# Reshaping a minibinder against an exonuclease domain-containing protein

The target, an exonuclease domain-containing protein from the Bacteroidota/Chlorobiota group: MSGKPYFLVIDFEATCWEGESQADQRADQEMIEIGCVVVDKDSTDILNKFSSFVRPVRYPLLSDYCSALTGITQTDVDTAPTFPYALGMMVDQLGNPLDYLFCSWGEFDRYLLRSACRYHRVPYPFDDGHLDLKPLFSEQVSGRNVPMQRALDMLGIPYKGQLHRALDDAQHIALILKEMLA

The starting design, a 63-residue helical minibinder: MTVKELLKQIKELSKEFTDEESQEVLEELNEDLSPFVGFDDEESIEYVEKQIKKTKKYLEERR

Here is the predicted structure of the unmutated complex.
Amino acid sequence: MSGKPYFLVIDFEATCWEGESQADQRADQEMIEIGCVVVDKDSTDILNKFSSFVRPVRYPLLSDYCSALTGITQTDVDTAPTFPYALGMMVDQLGNPLDYLFCSWGEFDRYLLRSACRYHRVPYPFDDGHLDLKPLFSEQVSGRNVPMQRALDMLGIPYKGQLHRALDDAQHIALILKEMLA
Amino acid sequence: MTVKELLKQIKELSKEFTDEESQEVLEELNEDLSPFVGFDDEESIEYVEKQIKKTKKYLEERR
């Protein structure tokens, strides 16, 4: 584990389109929601939460598929800050992002954040550290990579909230992390 | 090469590894990697290729 005092468990939602697989979809998924929770490394308590919708700029009109999957409406994103401002609000709440180990369920959230920072020409807020909880859970519990919902089922943790909403998902990933640390 | 093209390899693996457990592993792999469609930079391609290769190795070792 790093010497950082906090885990920051992050989940993002992004634009998406229906197809035979997402392989048929055009490119440029854009962040539309940030959800994160701060977990104290020593106590494993959830200390703080942040969420924001994000306004996509390259493909600003959400697909019907994306809205149905996430429950995020066109109005939600149309009234939201753009990525630089949403990221800035998160960073301001954290104070010093370098005190946080960025954690996610899978690697995609890390690639999405890097892509958004490059596109919008803003600094990536974390250092090179990242903890992908999916393979870690595989090593400690499941024996293979599993989706978040299966990991919750295996731990006996019911999902409470709206699936595919960033803060609700991040909170449940944090519950998984808490169990793995126990 | 694109992530879309790489994901076709998962479909080919599903034809090769037909038992129920392997199908579940490959379906979950596809769900994990399909958000990368459109992320066709070198780093993303290498990551996706690595995950497919690792999964193929695990399935072969379990035969």
């Amino acid at each position: 584990m790093s010497g950082k005092p906090y885990f920051l468990v992050i989940d993002f939602e992004a634009t998406c389109w229906e197809g035979e697989s997402q392989a048929d979809q055009r490119a440029d998924q854009e962040m539309i929601e940030i959800g994160c929770v701060v977990v104290d490394k020593d106590s494993t308590d959830i200390l703080n939460k942040f969420s924001s919708f994000v306004r996509p700029v390259r493909y600003p009109l959400l697909s019907d598929y994306c809205s149905a999957l996430t429950g995020i409406t066109q109005t939600d994103v149309d009234t939201a800050p753009t990525f630089p401002y949403a990221l800035g609000m998160m960073v301001d709440q954290l104070g010093n992002p370098l005190d946080y180990l960025f954690c996610s369920w899978g690697e995609f959230d890390r690639y999405l954040l890097r892509s958004a920072c490059r596109y919008h020409r803003v600094p990536y807020p974390f250092d090179d550290g990242h903890l992908d909880l999916k393979p870690l859970f595989s090593e400690q519990v499941s024996g293979r990579n599993v989706p978040m919902q299966r990991a919750l089922d295996m731990l006996g943790i019911p999902y409470k909230g709206q699936l595919h909403r960033a803060l609700d998902d991040a909170q449940h990933i944090a519950l998984i992390l808490k169990e793995m640390l126990a | 090469m694109t992530v879309k093209e790489l994901l076709k390899q998962i479909k080919e693996l599903s034809k090769e590894f037909t038992d129920e457990e392997s199908q579940e592993v490959l379906e979950e792999l596809n769900e994990d990697l399909s958000p990368f469609v459109g992320f066709d930079d070198e780093e993303s391609i290498e990551y996706v290729e690595k995950q497919i290769k690792k999964t193929k190795k695990y399935l072969e070792e379990r035969r």

The site on the target has an aromatic patch, F108 and Y111, on a helix that also carries E107 and R114. Nearby lies a basic region formed by K134, the loop from R144 to P147, and R150. The binder starts with acidic residues of helix 2 facing the basic region, while the end of that helix, the following loop and helix 3 cover the aromatics. Every structure here, like every gain, loss or tie, is computed rather than measured.

## Round 1: E24S + D32A + F36Y

With E24S + D32A + F36Y, all in helix 2, the design ranks far lower and has no reliable pose. The replacements remove salt bridges to the target's R144, R150 and K134, and add a hydroxyl to the ring lying against its aromatic patch. Lost charge pairing is a plausible cause, but the three effects cannot be separated.

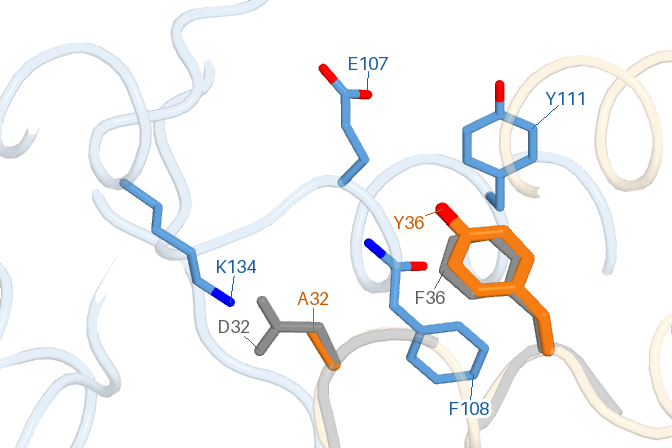
F36Y and D32A on the earlier pose near the target's E107, F108, Y111 and K134, with old side chains gray, new ones orange and target residues blue. Only one of the repeated predictions is pictured each time, with dashes for its possible hydrogen bonds; the text goes by what most predictions agree on, which may be fewer bonds.

## Round 2: Y47H

Y47H, in helix 3, makes a much poorer predicted binder. The tyrosine rests against the target's E107 and Y111, whereas the histidine variant cannot be placed with confidence. The smaller, more polar ring probably covers this surface less well.

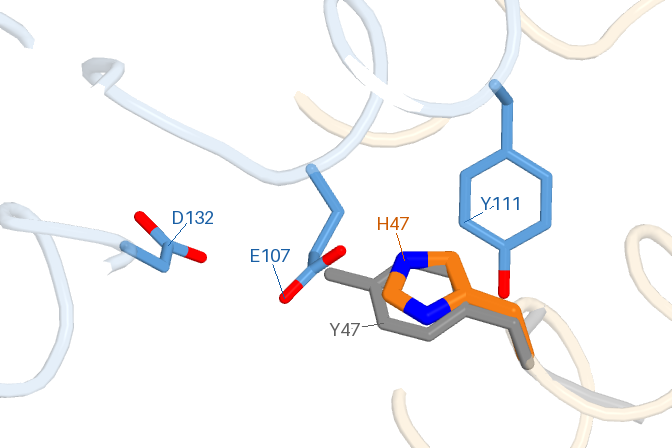
Y47H laid onto the earlier pose, beside the target's E107, Y111 and D132.

## Round 3: K4R + D32K + P35R

Computed binding goes down sharply with K4R + D32K + P35R, and the pose is again uncertain. In the starting design, K4 in helix 1 touches the target's A23, D32 pairs with its K134, and P35 sits on its F108. A lysine facing a lysine may repel, and arginine is an awkward substitute for compact proline. The starting sequence remains the working design.

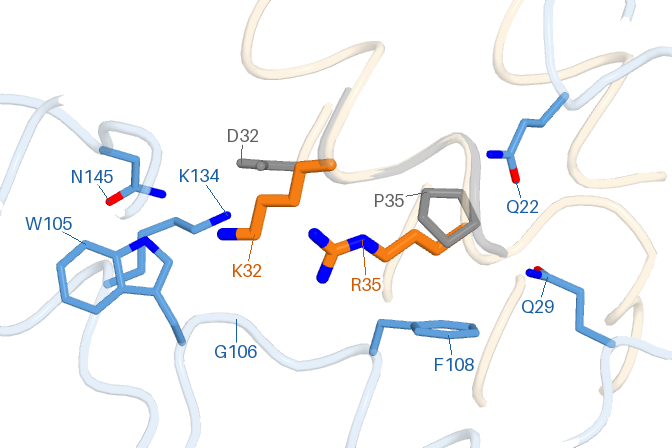
P35R and D32K laid onto the earlier pose, with target residues including F108, K134 and N145.

## Round 4: V25A + D32E + F36W

V25A + D32E + F36W makes the modelled interaction stronger. Along helix 2, A25 still touches the target's R144, while the longer E32 keeps the K134 salt bridge and adds a hydrogen bond to N145. W36 meets the target's E107, F108 and Y111 as phenylalanine did, but with a broader ring. Extra reach and extra surface could both contribute, and all three replacements enter the working design.

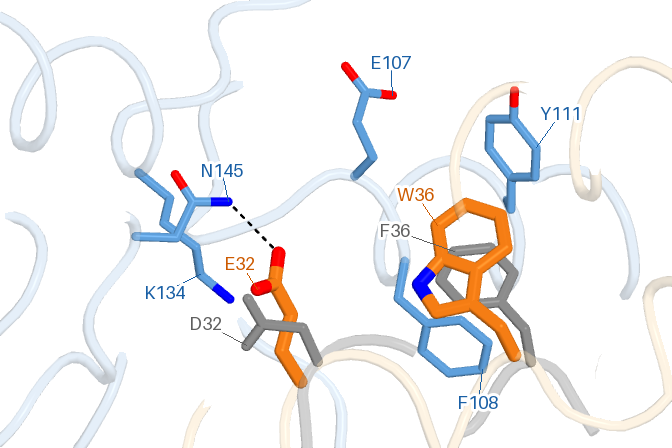
F36W and D32E with the target's E107, F108, Y111, K134 and N145.

## Round 5: W36F + G38R + Q51E

The W36F + G38R + Q51E variant ranks far below the working design. F36 keeps the same partners, R38 in the loop now lies against the target's A27 and Q29, and E51 in helix 3 preserves a hydrogen bond to its N145. These contacts do not explain the drop, though a smaller ring or the loss of a flexible glycine might.

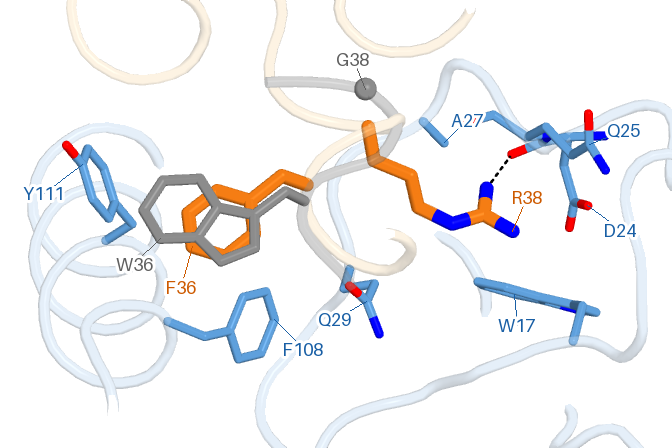
W36F and G38R among target residues including A27, Q29, F108 and Y111.

## Round 6: S44A

S44A gives a better predicted binder and is carried forward. In the working design this helix 3 serine only grazes the target's Y111, but alanine settles against it. A methyl group suits an aromatic face and favors helix, which may explain the gain. The binder's D41 also closes on Y111 and its E21 pairs with the target's R144, although the hydrogen bonds to N145 disappear.

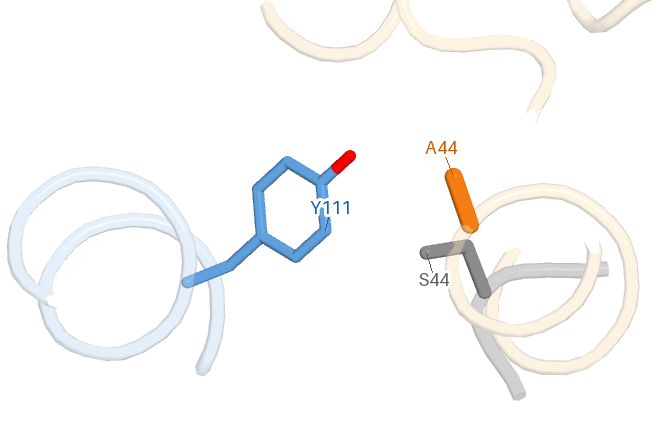
S44A beside the target's Y111.

## Round 7: E24D + P35V + D41N

After E24D + P35V + D41N, the modelled interaction gets much weaker and the binder shifts. The shorter D24 loses its salt bridge to the target's R150, and N41 in the loop gives up the hydrogen bond and packing with Y111. V35 touches more of the aromatic patch than proline did, but the binder's E28 leaves its salt bridges with the target's R144 and R150 for one with K134. The shift makes individual blame hard to assign.

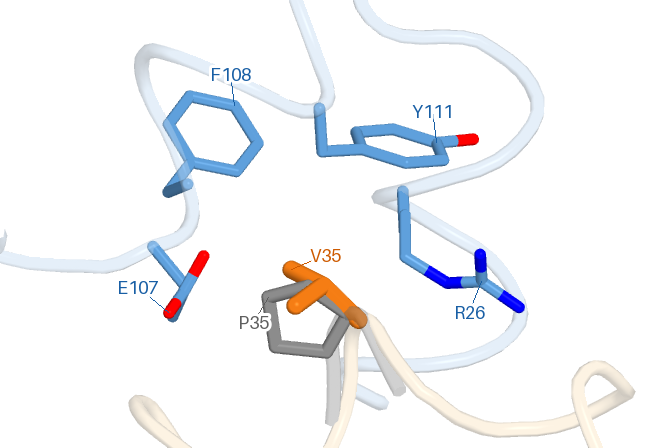
P35V, with the earlier binder laid onto the new pose, near the target's R26, E107, F108 and Y111.

## Round 8: S34T

S34T leaves computed binding essentially unchanged and is not kept. Neither side chain at this helix 2 position makes lasting contact with the target, so the added methyl presumably has little to act on.

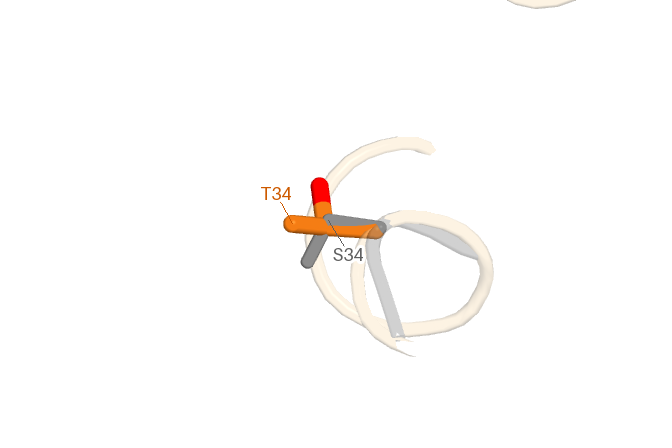
S34T, with no target residue close enough to draw.

## Round 9: E24Q + E28D + Q51R

E24Q + E28D + Q51R ranks higher and becomes the working design. Q24 stays against the target's R150 without the salt bridge, while the shorter D28 still pairs with both R144 and R150. R51 reaches from helix 3 to lie on the target's N145, which glutamine only brushed. Meanwhile the binder's E32 trades K134 for a renewed hydrogen bond to N145. Closer engagement of that loop may be the benefit, though no replacement is isolated here.

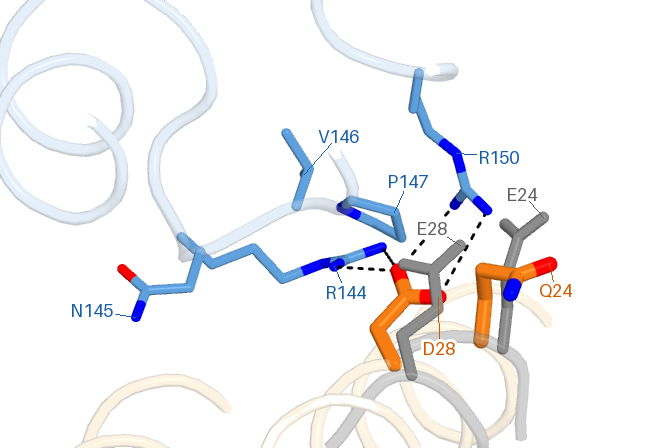
E28D and E24Q facing the target's R144, N145, V146, P147 and R150.

## Round 10: A25V + W36F + F39M

A25V + W36F + F39M sends computed binding steeply down. V25 and F36 keep their partners, but M39 in the loop exchanges the target's A27 and Q29 for L112, and the binder's D41 loses its hold on Y111. This is the second large drop involving W36F, which suggests a preference for tryptophan without proving it.

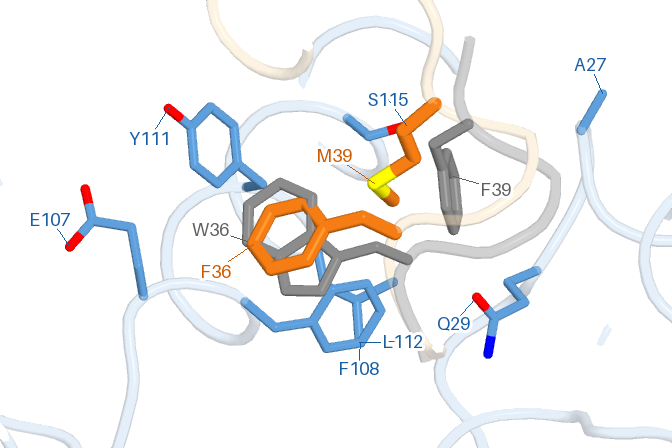
F39M and W36F with target residues including A27, Q29, F108, Y111 and L112.

## Round 11: E32A

On its own, E32A yields a far poorer predicted binder, with no dependable pose. Alanine cannot make the glutamate's hydrogen bond to the target's N145, and it removes a negative charge near K134. Together with rounds 1 and 3, this points to a need for an acidic side chain at this spot on helix 2.

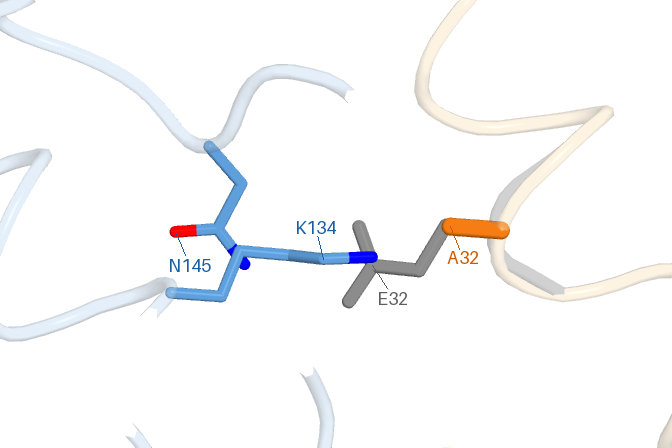
E32A laid onto the earlier pose, near the target's K134 and N145.

## Round 12: E21M + S34L + F39M

The modelled interaction is much weaker with E21M + S34L + F39M. The binder moves, and none of the new side chains holds a stable contact. Gone are the salt bridge from E21 in helix 2 to the target's R144 and the packing of F39 across A27, Q29, F108 and Y111. Loosening both regions at once may be what displaces the binder.

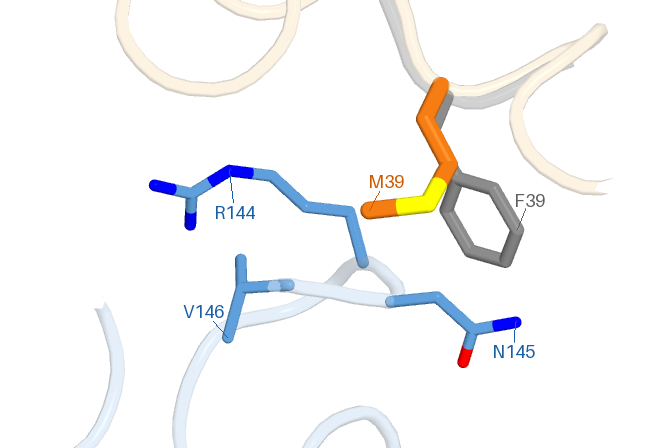
F39M, with the earlier binder laid onto the new pose, near the target's R144, N145 and V146.

## Round 13: Q24E

With Q24E the design ranks about level, so glutamine stays. Glutamate forms salt bridges to the target's R144 and R150, yet brings no clear gain, perhaps because the binder's D28 already pairs with both. The improvement in round 9 therefore probably owes more to E28D, Q51R or the two together.

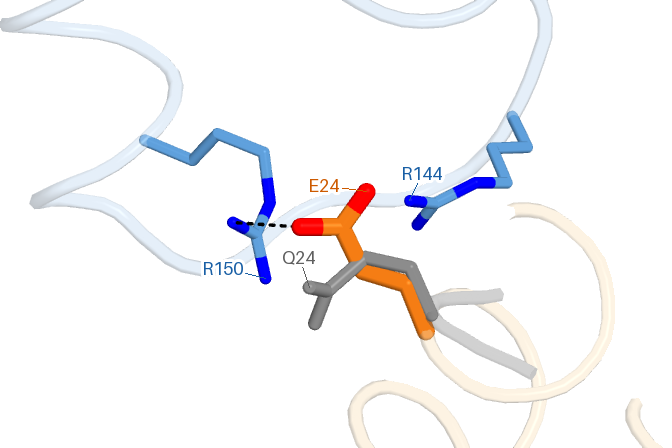
Q24E beside the target's R144 and R150.

## Round 14: Q24N + E43R + R51F

Computed binding falls a long way with Q24N + E43R + R51F. The shorter N24 hardly reaches the target's R150, while F51 remains on N145. In helix 3, R43 gains a salt bridge to the target's E107, but forfeits the one to R114 and approaches the positive R110. The binder's A44 also comes off Y111. The charge reversal seems to swap one repulsion for another, though its share of the loss is unknown.

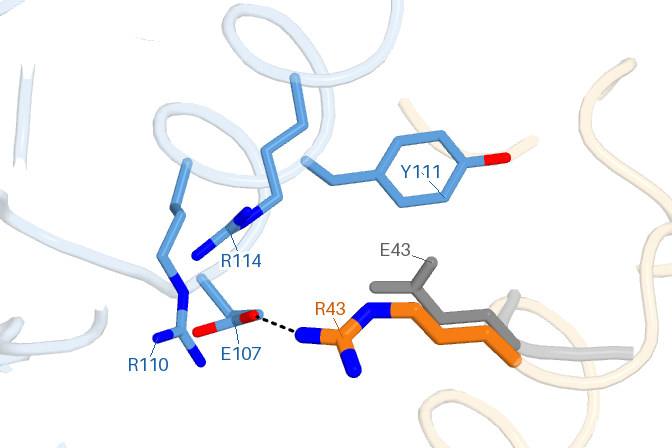
E43R among the target's E107, R110, Y111 and R114.

## Round 15: E31D + F39A + E43Y

E31D + F39A + E43Y makes little difference to the modelled interaction and is not adopted. D31 in helix 2 loses a marginal contact with the target's P147, and A39 retains only Y111. Y43 stays on Y111 and hydrogen-bonds to the target's E107, replacing a like-charge encounter but giving up the R114 salt bridge. Either the tyrosine offsets the lost phenylalanine, or F39 matters less than its contacts suggest.

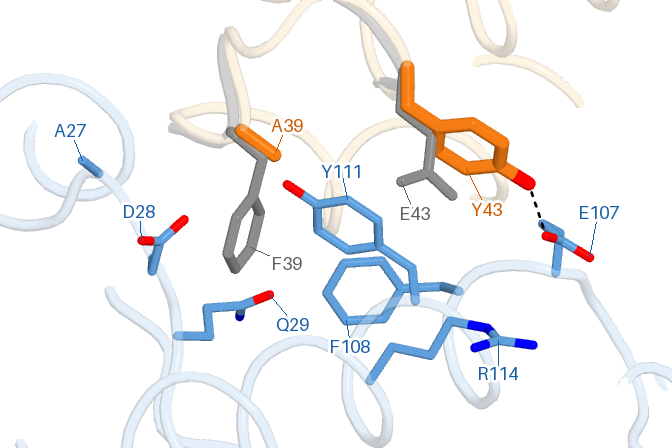
F39A and E43Y with target residues including A27, Q29, E107, F108, Y111 and R114.

## The final design

The best design comes from round 9 and ranks far above the start, with a confidently modelled interface. It carries E24Q + V25A + E28D + D32E + F36W + S44A + Q51R.

Its sequence is: MTVKELLKQIKELSKEFTDEESQQALEDLNEELSPWVGFDDEEAIEYVEKRIKKTKKYLEERR

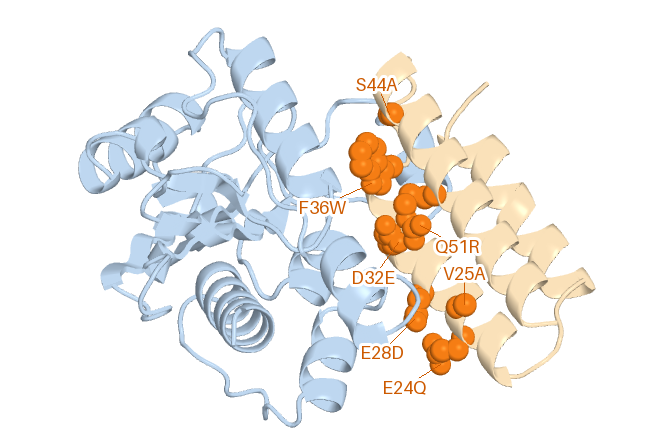
The whole final complex, with the target pale blue, the binder pale orange and side chains that differ from the start as orange spheres.

## What this target wants from a binder

Around the target's E107, F108 and Y111, the predictions favor close, largely nonpolar packing. Single replacements support tyrosine over histidine at binder position 47 and alanine over serine at 44. Tryptophan at 36, proline at 35 and aspartate at 41 also look worth keeping, though that evidence comes from combined changes. Positions 39 and 43 allow some variation, at least together.

Toward the target's basic region, the predictions favor well-placed acids: glutamate at binder position 32 for N145, and aspartate at 28 for R144 and R150, with E21 alongside. Glutamine and glutamate serve about equally at 24, so an extra salt bridge need not improve computed binding. Arginine at 51, lying on the target's N145, belongs to a favorable combination.

The clearest things to avoid are removing the acid at 32 and putting histidine at 47. Shorter side chains at 24, a return to phenylalanine at 36 and methionine at 39 are also suspect, since each recurs in much poorer predicted binders, although always alongside other replacements.